# Designing a minibinder against an SRPBCC family protein

The target is an SRPBCC family protein from Colwelliaceae, and the sequence used may cover just one domain.

Target sequence: MVNVDVVQEIAAGASDVSKILLDHQNAGLFFDAKFIVAKTADDGEIFGGKGAIRTLNVAGVKFSEQILIANSSHIRYAIIGDRPLRGHQGNIYLDEQNPALTSVRYTIVCQAPKWLPDKLVEFLLSQAMKKALVKINQHFLALAS

Starting binder: MLSEKDMKAIERLLKYAVKNGIITEEEKEEIYRALDKGDGDESSRKILIALIKFANNDDEFDD

Modelled complex:
């Protein structure tokens, strides 16, 4: 079982951080993947929120994720189906310390392919998520300057 | 088949991972065996390369 758990302070309020994370068509600014919005959020949900489906292309590997929970303190999403990872669920927890500072905790659980050690996949995904969160922080820092 | 560039990226990652205790030498050898099984493992090779590129935009494993 792969268990990613990374923490990053981001120089913005939780609603602003959540808005960036739910702006799926522009997520490629922060994550190294191409994103296409396949379905907008369900009626009555926030922009990019529950029910939205995004298709990712990561270096030629295509798959879709659905947003399951979305508000200013919590985003949950999962890969639709069992490829490229089985039992996948991502959770992003946003803990606003003050209006200009949020502690973000990003967790991922999934099953690695048989031939890849769990710890290797865990390391690679942890690096990817940490880098994305650092880029989001840099975005907000640049806006404040 | 994997490109020479992709094979070098895999080698750098696996060397780094063993050196830093992320995987064992035996686990590295199992990965190489999986990569050598031929055409049936092409999707597995693509997944590993995708993970490497997703994780290492700045070639951090080169050092």
């Amino acid at each position: 079982m792969v268990n990613v758990d990374v923490v990053q302070e981001i120089a913005a309020g939780a609603s602003d951080v959540s808005k960036i994370l739910l702006d799926h068509q522009n997520a490629g600014l922060f994550f190294d993947a191409k994103f296409i919005v396949a379905k907008t959020a369900d009626d009555g949900e926030i922009f990019g929120g529950k029910g939205a489906i995004r298709t990712l292309n990561v270096a030629g590997v295509k798959f879709s994720e659905q947003i399951l929970i979305a508000n200013s303190s919590h985003i949950r999403y999962a890969i639709i189906g069992d490829r490229p990872l089985r039992g996948h669920q991502g959770n992003i927890y946003l803990d606003e310390q003050n209006p200009a500072l949020t502690s973000v905790r990003y967790t991922i659980v999934c099953q690695a392919p048989k031939w890849l050690p769990d710890k290797l996949v865990e390391f690679l995904l942890s690096q990817a998520m940490k880098k994305a969160l650092v880029k989001i922080n840099q975005h907000f820092l640049a806006l404040a300057s | 088949m994997l490109s020479e560039k992709d094979m070098k990226a895999i080698e750098r990652l696996l060397k780094y991972a063993v050196k830093n205790g992320i995987i064992t030498e035996e686990e590295k050898e199992e990965i190489y065996r999986a990569l050598d099984k031929g055409d049936g493992d092409e999707s597995s090779r693509k997944i590993l390369i995708a993970l490497i590129k997703f994780a290492n935009n700045d070639d951090e494993f080169d050092d």

The site centres on a target helix carrying L120, F123, L124, L125, Q127 and K131. Nearby are the target's loop residues W115, L116 and P117, its F31 and D32, and its V58, A59 and V61.

The binder has 63 residues, forming three helices and a tail. Changes always refer to the binder, and target residues numbered within its range are identified as the target's. Each step modifies the incumbent, the best design up to that point, and is compared with it. Every structure and every shift in binding is a computed prediction, unconfirmed by measurement.

## The binder's connecting loop and tail

Step 1 makes I22V, N57K, D58L and F61L, and the predicted effect is strongly negative. V22 still meets K119 and F123, while K57 and L58 find no lasting partner. In the tail, F61 lay against F123 and L124, but L61 holds neither. Losing that ring plausibly matters, though the other changes could contribute.

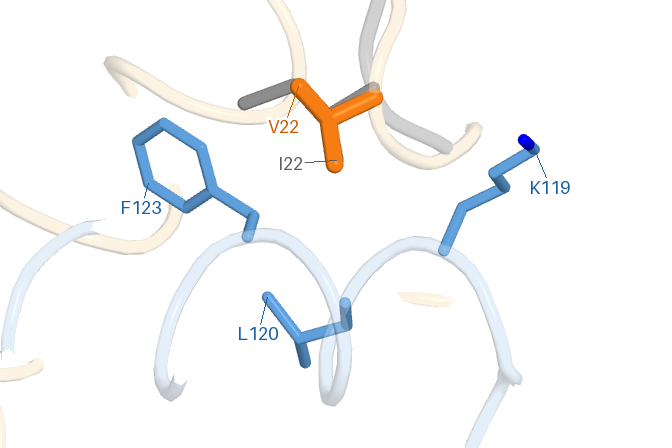
I22V beside target K119, L120 and F123, with the old side chain gray, the new one orange and target residues blue. Here and below, any dashes link polar atoms that lie close in one sampled model; the text counts only contacts that most of the models share.

With L13N, A34L, N56L and F61L in step 2, the modelled interface deteriorates sharply. Polar N13 in helix 1 gives up L120 and L124, L34 loses W115, and L61 again disengages. L56 only grazes K131, as N56 did. Several hydrophobic contacts vanish together, so none can take the blame alone.

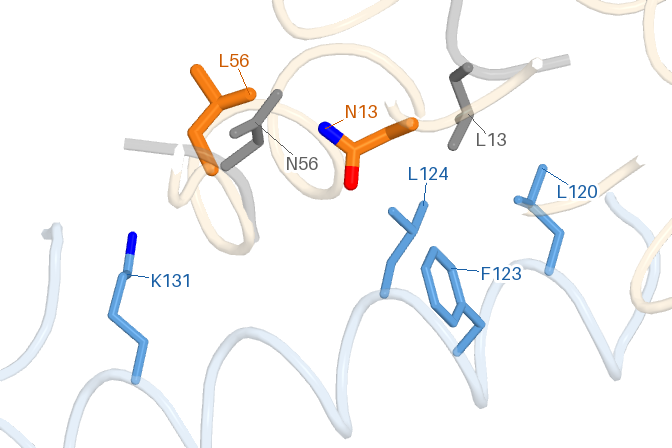
N56L and L13N with target L120, F123, L124 and K131.

Step 3 combines I22V, R33Y, S44N and N57S, and the predicted effect is neutral. V22 keeps K119 but loses F123, and N44 preserves the serine's hydrogen bond to W115. Y33 and S57 stay off the target. I22V is tolerated here, which suggests it was not the main problem in step 1. The starting design remains the incumbent.

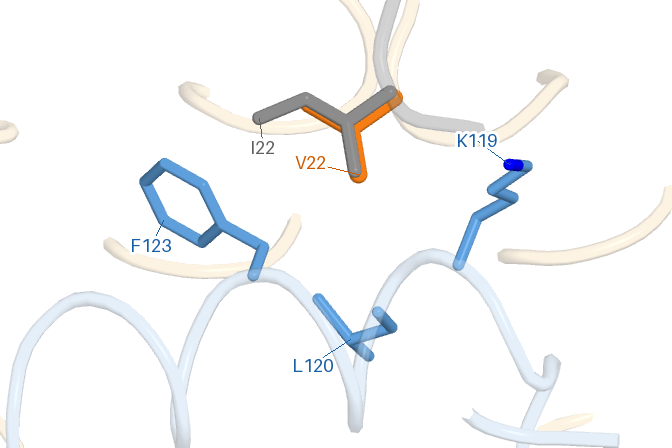
I22V near target K119, L120 and F123.

## Helix 3 and its neighbours

Step 4 brings I22D, K46R, I47E and K53Q, and the modelled interface deteriorates greatly. E47 retains P84 and adds a salt bridge to R83, while R46 and Q53 behave like their predecessors. D22, however, loses the close fit against K119 and F123, and L13 leaves both its leucine partners. The salt bridge apparently cannot offset the disruption around the charged D22.

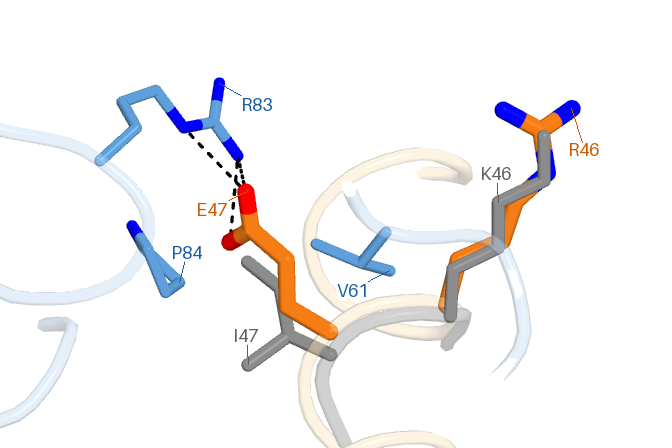
I47E and K46R with target V61, R83 and P84.

For I23H, I31L, L51D and E60R in step 5, the predicted effect is strongly negative. No reliable binding position emerges, so only the old contacts offer clues. I23 and I31 flanked P117, L51 rested among V121, L124 and L125, and E60 paired with K131. An aspartate amid hydrophobic residues and an arginine facing lysine are both likely liabilities.

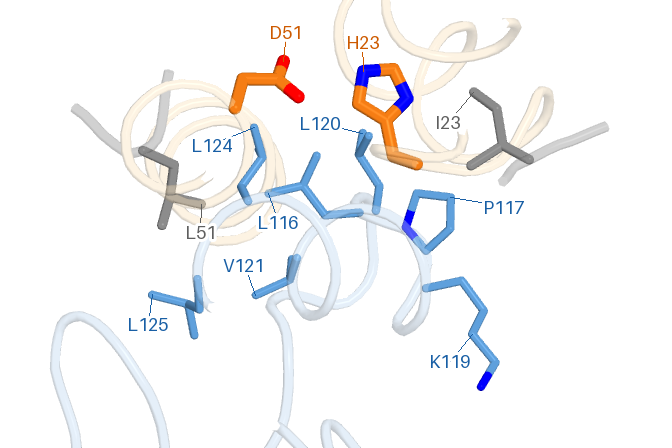
L51D and I23H laid onto the earlier pose, near target P117, L120, V121, L124 and L125.

Step 6 introduces A17R, E27K and I52S, with a large negative predicted effect. Again the binder cannot be placed with confidence. A17 and I52 only skimmed L120 and L124 respectively, and E27 leaned on P117. These modest contacts do not explain the result, though the changes might disturb the binder's own fold.

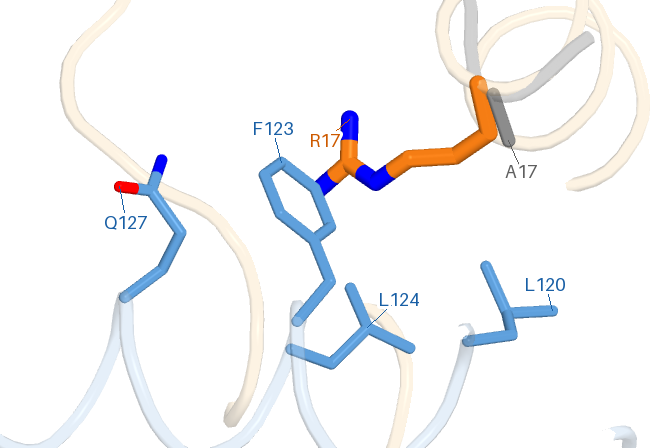
A17R laid onto the earlier pose, near target L120, F123, L124 and Q127.

In step 7, K46A, L48A and A50I make the modelled interface deteriorate severely. The binder settles differently, with A46 against L124. Position 48 moves from W115 and L116 to the target's V58 and A59, while position 50 leaves the target's V58 and V61 for L116 and L120. Exchanging large and small side chains along helix 3 probably spoils the original fit.

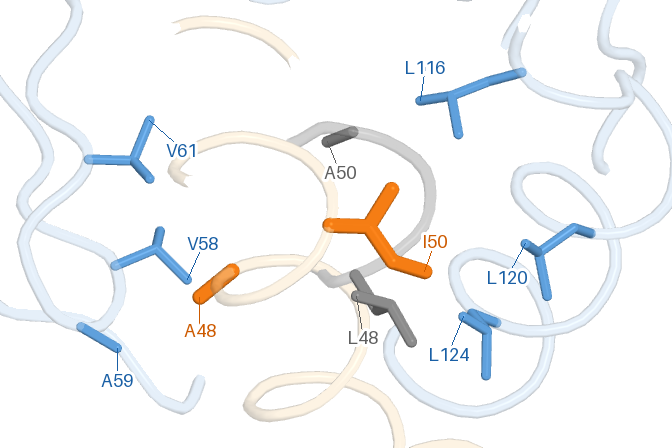
A50I and L48A, with the old binder laid onto the new pose, near target V58, A59, V61, L116 and L120.

Step 8 tests L13I, L35M, L48D and L51I, and the predicted effect is heavily negative. The model offers no dependable arrangement. L48 had covered W115 and L116, a poor setting for a carboxylate, which needs water or polar partners. That makes L48D a suspect, although branching at 13 and 51 could also upset their fit against L124.

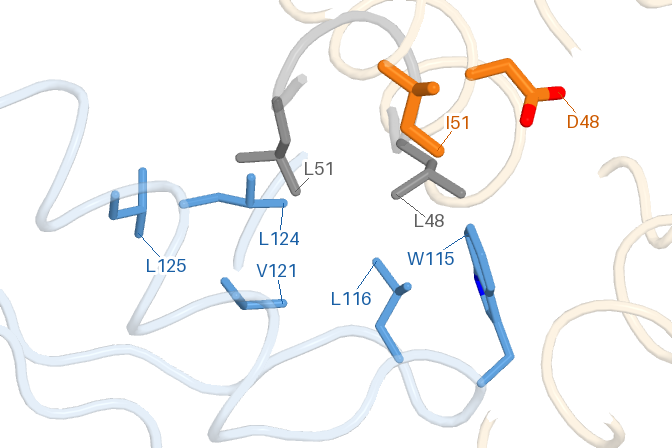
L51I and L48D laid onto the earlier pose, near target W115, L116, V121, L124 and L125.

Step 9 makes S44N, R45K and I49Y in helix 3, and the modelled interface improves. N44 maintains the hydrogen bond to W115, and K45 gives up a marginal contact there. Y49 reaches the target's A59, which I49 did not. Since S44N also appeared in a neutral step, the added tyrosine surface is a reasonable but unisolated explanation. This design becomes the incumbent.

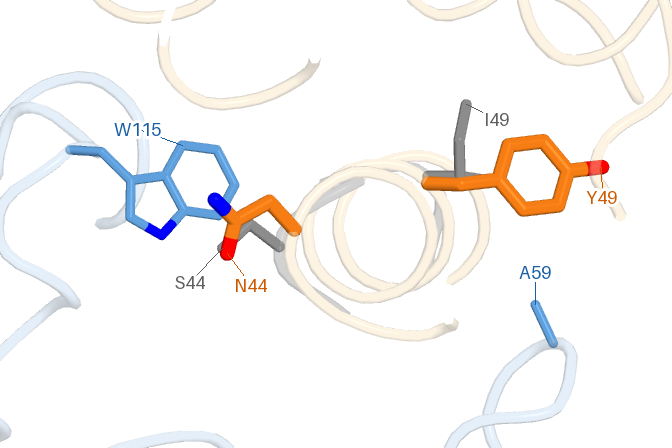
S44N and I49Y with target A59 and W115.

## The W115 loop and the end of helix 3

With I31V, N44L and N57Y in step 10, the predicted effect is negative. The shorter V31 keeps P117 but loses W115. L44, whose side chain cannot hydrogen-bond, shifts from W115 to L116, and Y57 trades K131 for F123. L35 and L48 also leave W115, so a looser hold on this tryptophan is a likely cause.

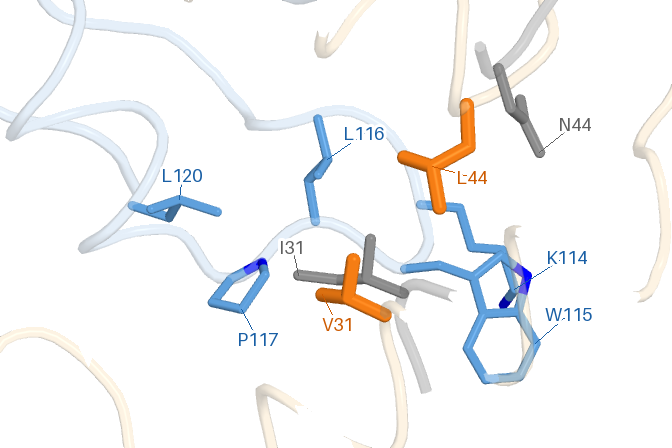
I31V and N44L with target W115, L116 and P117.

Step 11 pairs I22L and I31V with F54Y and N57E, and the modelled interface deteriorates. V31 and Y54 retain their predecessors' partners, but L22 loses L120. E57 leaves K131 and approaches the target's D32, bringing like charges together. That repulsion may contribute, as may a new hydroxyl in the largely hydrophobic pocket around position 54.

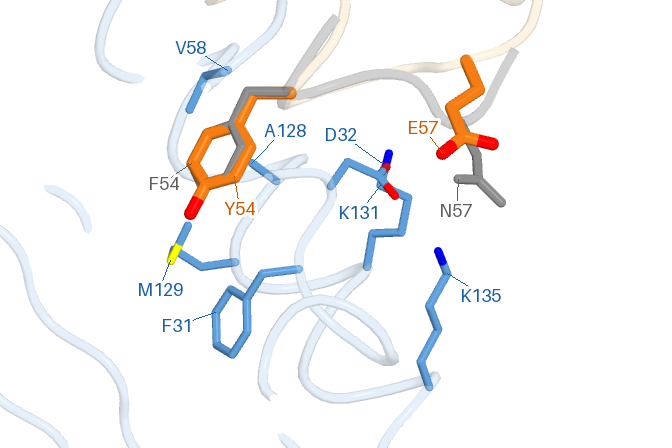
F54Y and N57E with target F31, D32, V58, A128, M129 and K131.

After K19R, K53R, A55G and N57S in step 12, the modelled interface is essentially unchanged. R19 stays clear of the target, and R53 keeps the target's A59. G55 exchanges contact with L124 for a backbone hydrogen bond to K131, while S57 lets go of that lysine. Gains and losses seem to cancel, and the incumbent stays.

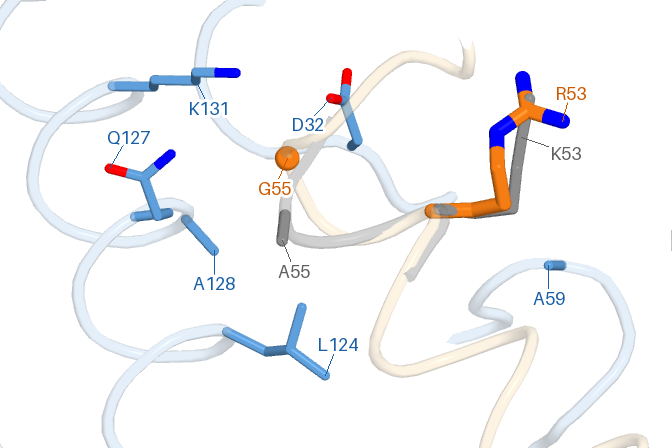
A55G and K53R with target A59, L124 and K131.

Step 13 applies N44W, I52L, F54K and N57V, for a strongly negative predicted effect. No trustworthy complex results. F54 had nestled among the target's F31, V58, L125, A128 and M129, where a charged lysine would be poorly accommodated. Bulky W44 also replaces the hydrogen-bonding partner of W115, giving a second plausible cause.

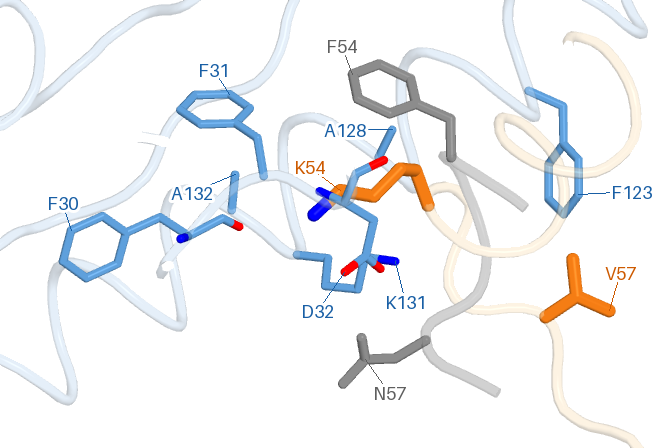
F54K and N57V laid onto the earlier pose, near target F31, D32, A128 and K131.

Step 14 brings D41A, I47T, A55G and N57D, and the predicted effect is positive. A41 remains off the target, T47 keeps W115, and D57 merely brushes K131. G55 again swaps L124 for the backbone bond to K131. Elsewhere, L13 regains L120, I31 adds L116, and F54 trades L125 for the target's A33. Since A55G was part of neutral step 12, the benefit may lie in the other changes or the combination. This design is the new incumbent.

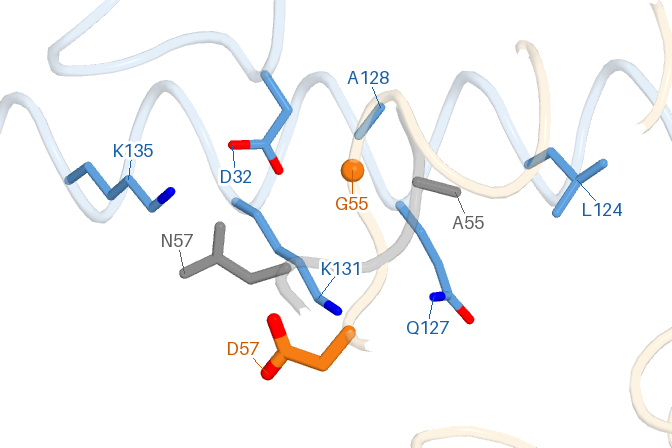
A55G and N57D with target D32, L124, Q127 and K131.

## Around F123, Q127 and K131

Under A34P, N56M and D59G in step 15, the modelled interface deteriorates markedly. M56 gains F123 and L124 but sacrifices the hydrogen bond from N56 to Q127. G55 and E60 lose their bonds to K131, and D57 takes up that lysine while nearing the target's like-charged D32. G59 makes no contact. P34 still meets W115, though proline could strain helix 2.

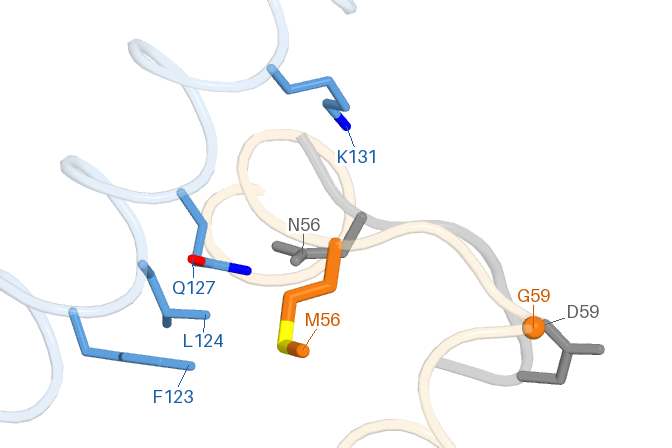
N56M and D59G with target F123, L124, Q127 and K131.

Step 16 makes I31Y, A50L, E60A and F61L, and the predicted effect is strongly negative. The binder's placement is uncertain. Larger side chains might crowd position 31 against W115, L116 and P117, and position 50 against the target's V58 and V61. The tail also loses both the charge that paired with K131 and the ring that met F123.

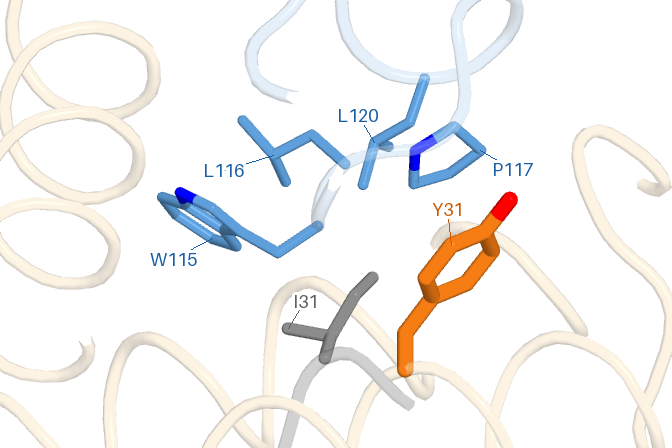
I31Y with target W115, L116, P117 and L120.

For L13F, N44T, N56F and D62E in step 17, the modelled interface deteriorates. F13 adds F123, F56 spreads across F123, L124 and Q127, and E62 stays unengaged. However, the hydrogen bonds from 44 to W115 and from 56 to Q127 disappear, and I23, E27 and I31 lose contacts with the W115 loop. Extra aromatic surface apparently does not compensate.

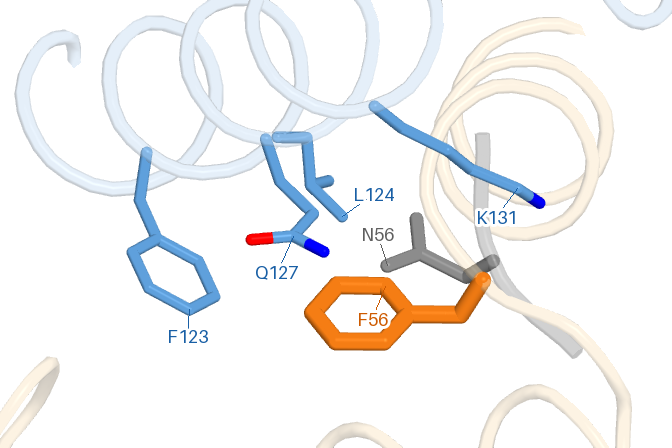
N56F with target F123, L124, Q127 and K131.

Step 18 introduces Y16Q, I22V and K46S, and the predicted effect is negative. Q16 loses the tyrosine's contact with F123. V22 keeps L120 and F123 and adds K119, while S46 stays peripheral. G55 also switches its backbone bond from K131 to Q127. With I22V tolerated in step 3, the missing ring at 16 is the leading suspect.

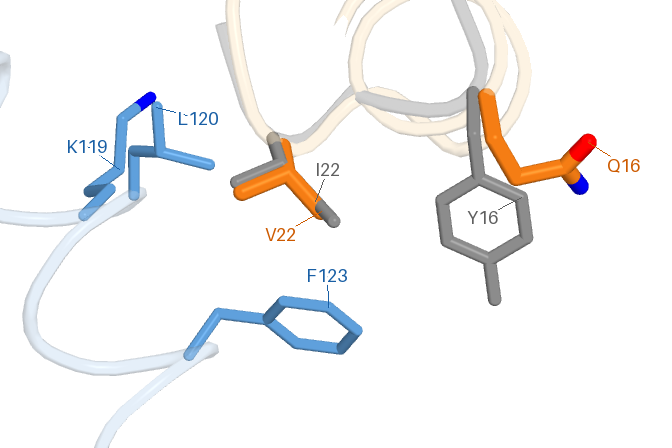
I22V and Y16Q with target K119, L120 and F123.

## What this target wants from a binder

The best design overall comes from step 14 and carries D41A, S44N, R45K, I47T, I49Y, A55G and N57D. Its interface is confidently modelled, and its predicted binding is far better than that of the start.

Final binder: MLSEKDMKAIERLLKYAVKNGIITEEEKEEIYRALDKGDGAESNKKTLYALIKFGNDDDEFDD

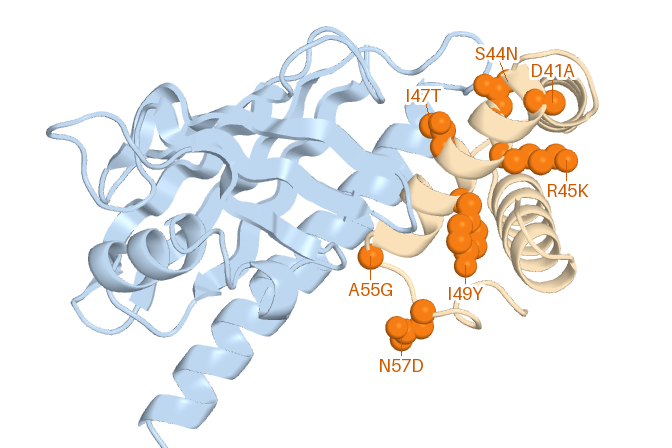
The final complex, with the target pale blue, the binder pale orange and side chains that differ from the start as orange spheres.

Because every step bundles changes, preferences at single positions remain inferences. The predictions favor hydrophobic coverage of the target helix: binder L13 and I22 against L120, aromatic Y16 and F61 against F123, and L51 against L125. F54 suits the pocket bounded by the target's F31, V58, A128 and M129. Small A50 fits against the target's V58 and V61, with Y49 reaching its A59.

Around the W115 loop, the predictions favor binder I23, I31, A34 and L48, together with asparagine or serine at 44 to hydrogen-bond to W115. At the polar edge, they favor N56 bonding to Q127, and the G55 backbone and acidic E60 engaging K131.

They argue against charges at binder positions 22, 48, 51 and 54, bulk at 50, proline in helix 2, and removing the rings at 16 or 61. They also discourage trading the hydrogen bonds at 44 and 56 for more hydrophobic surface.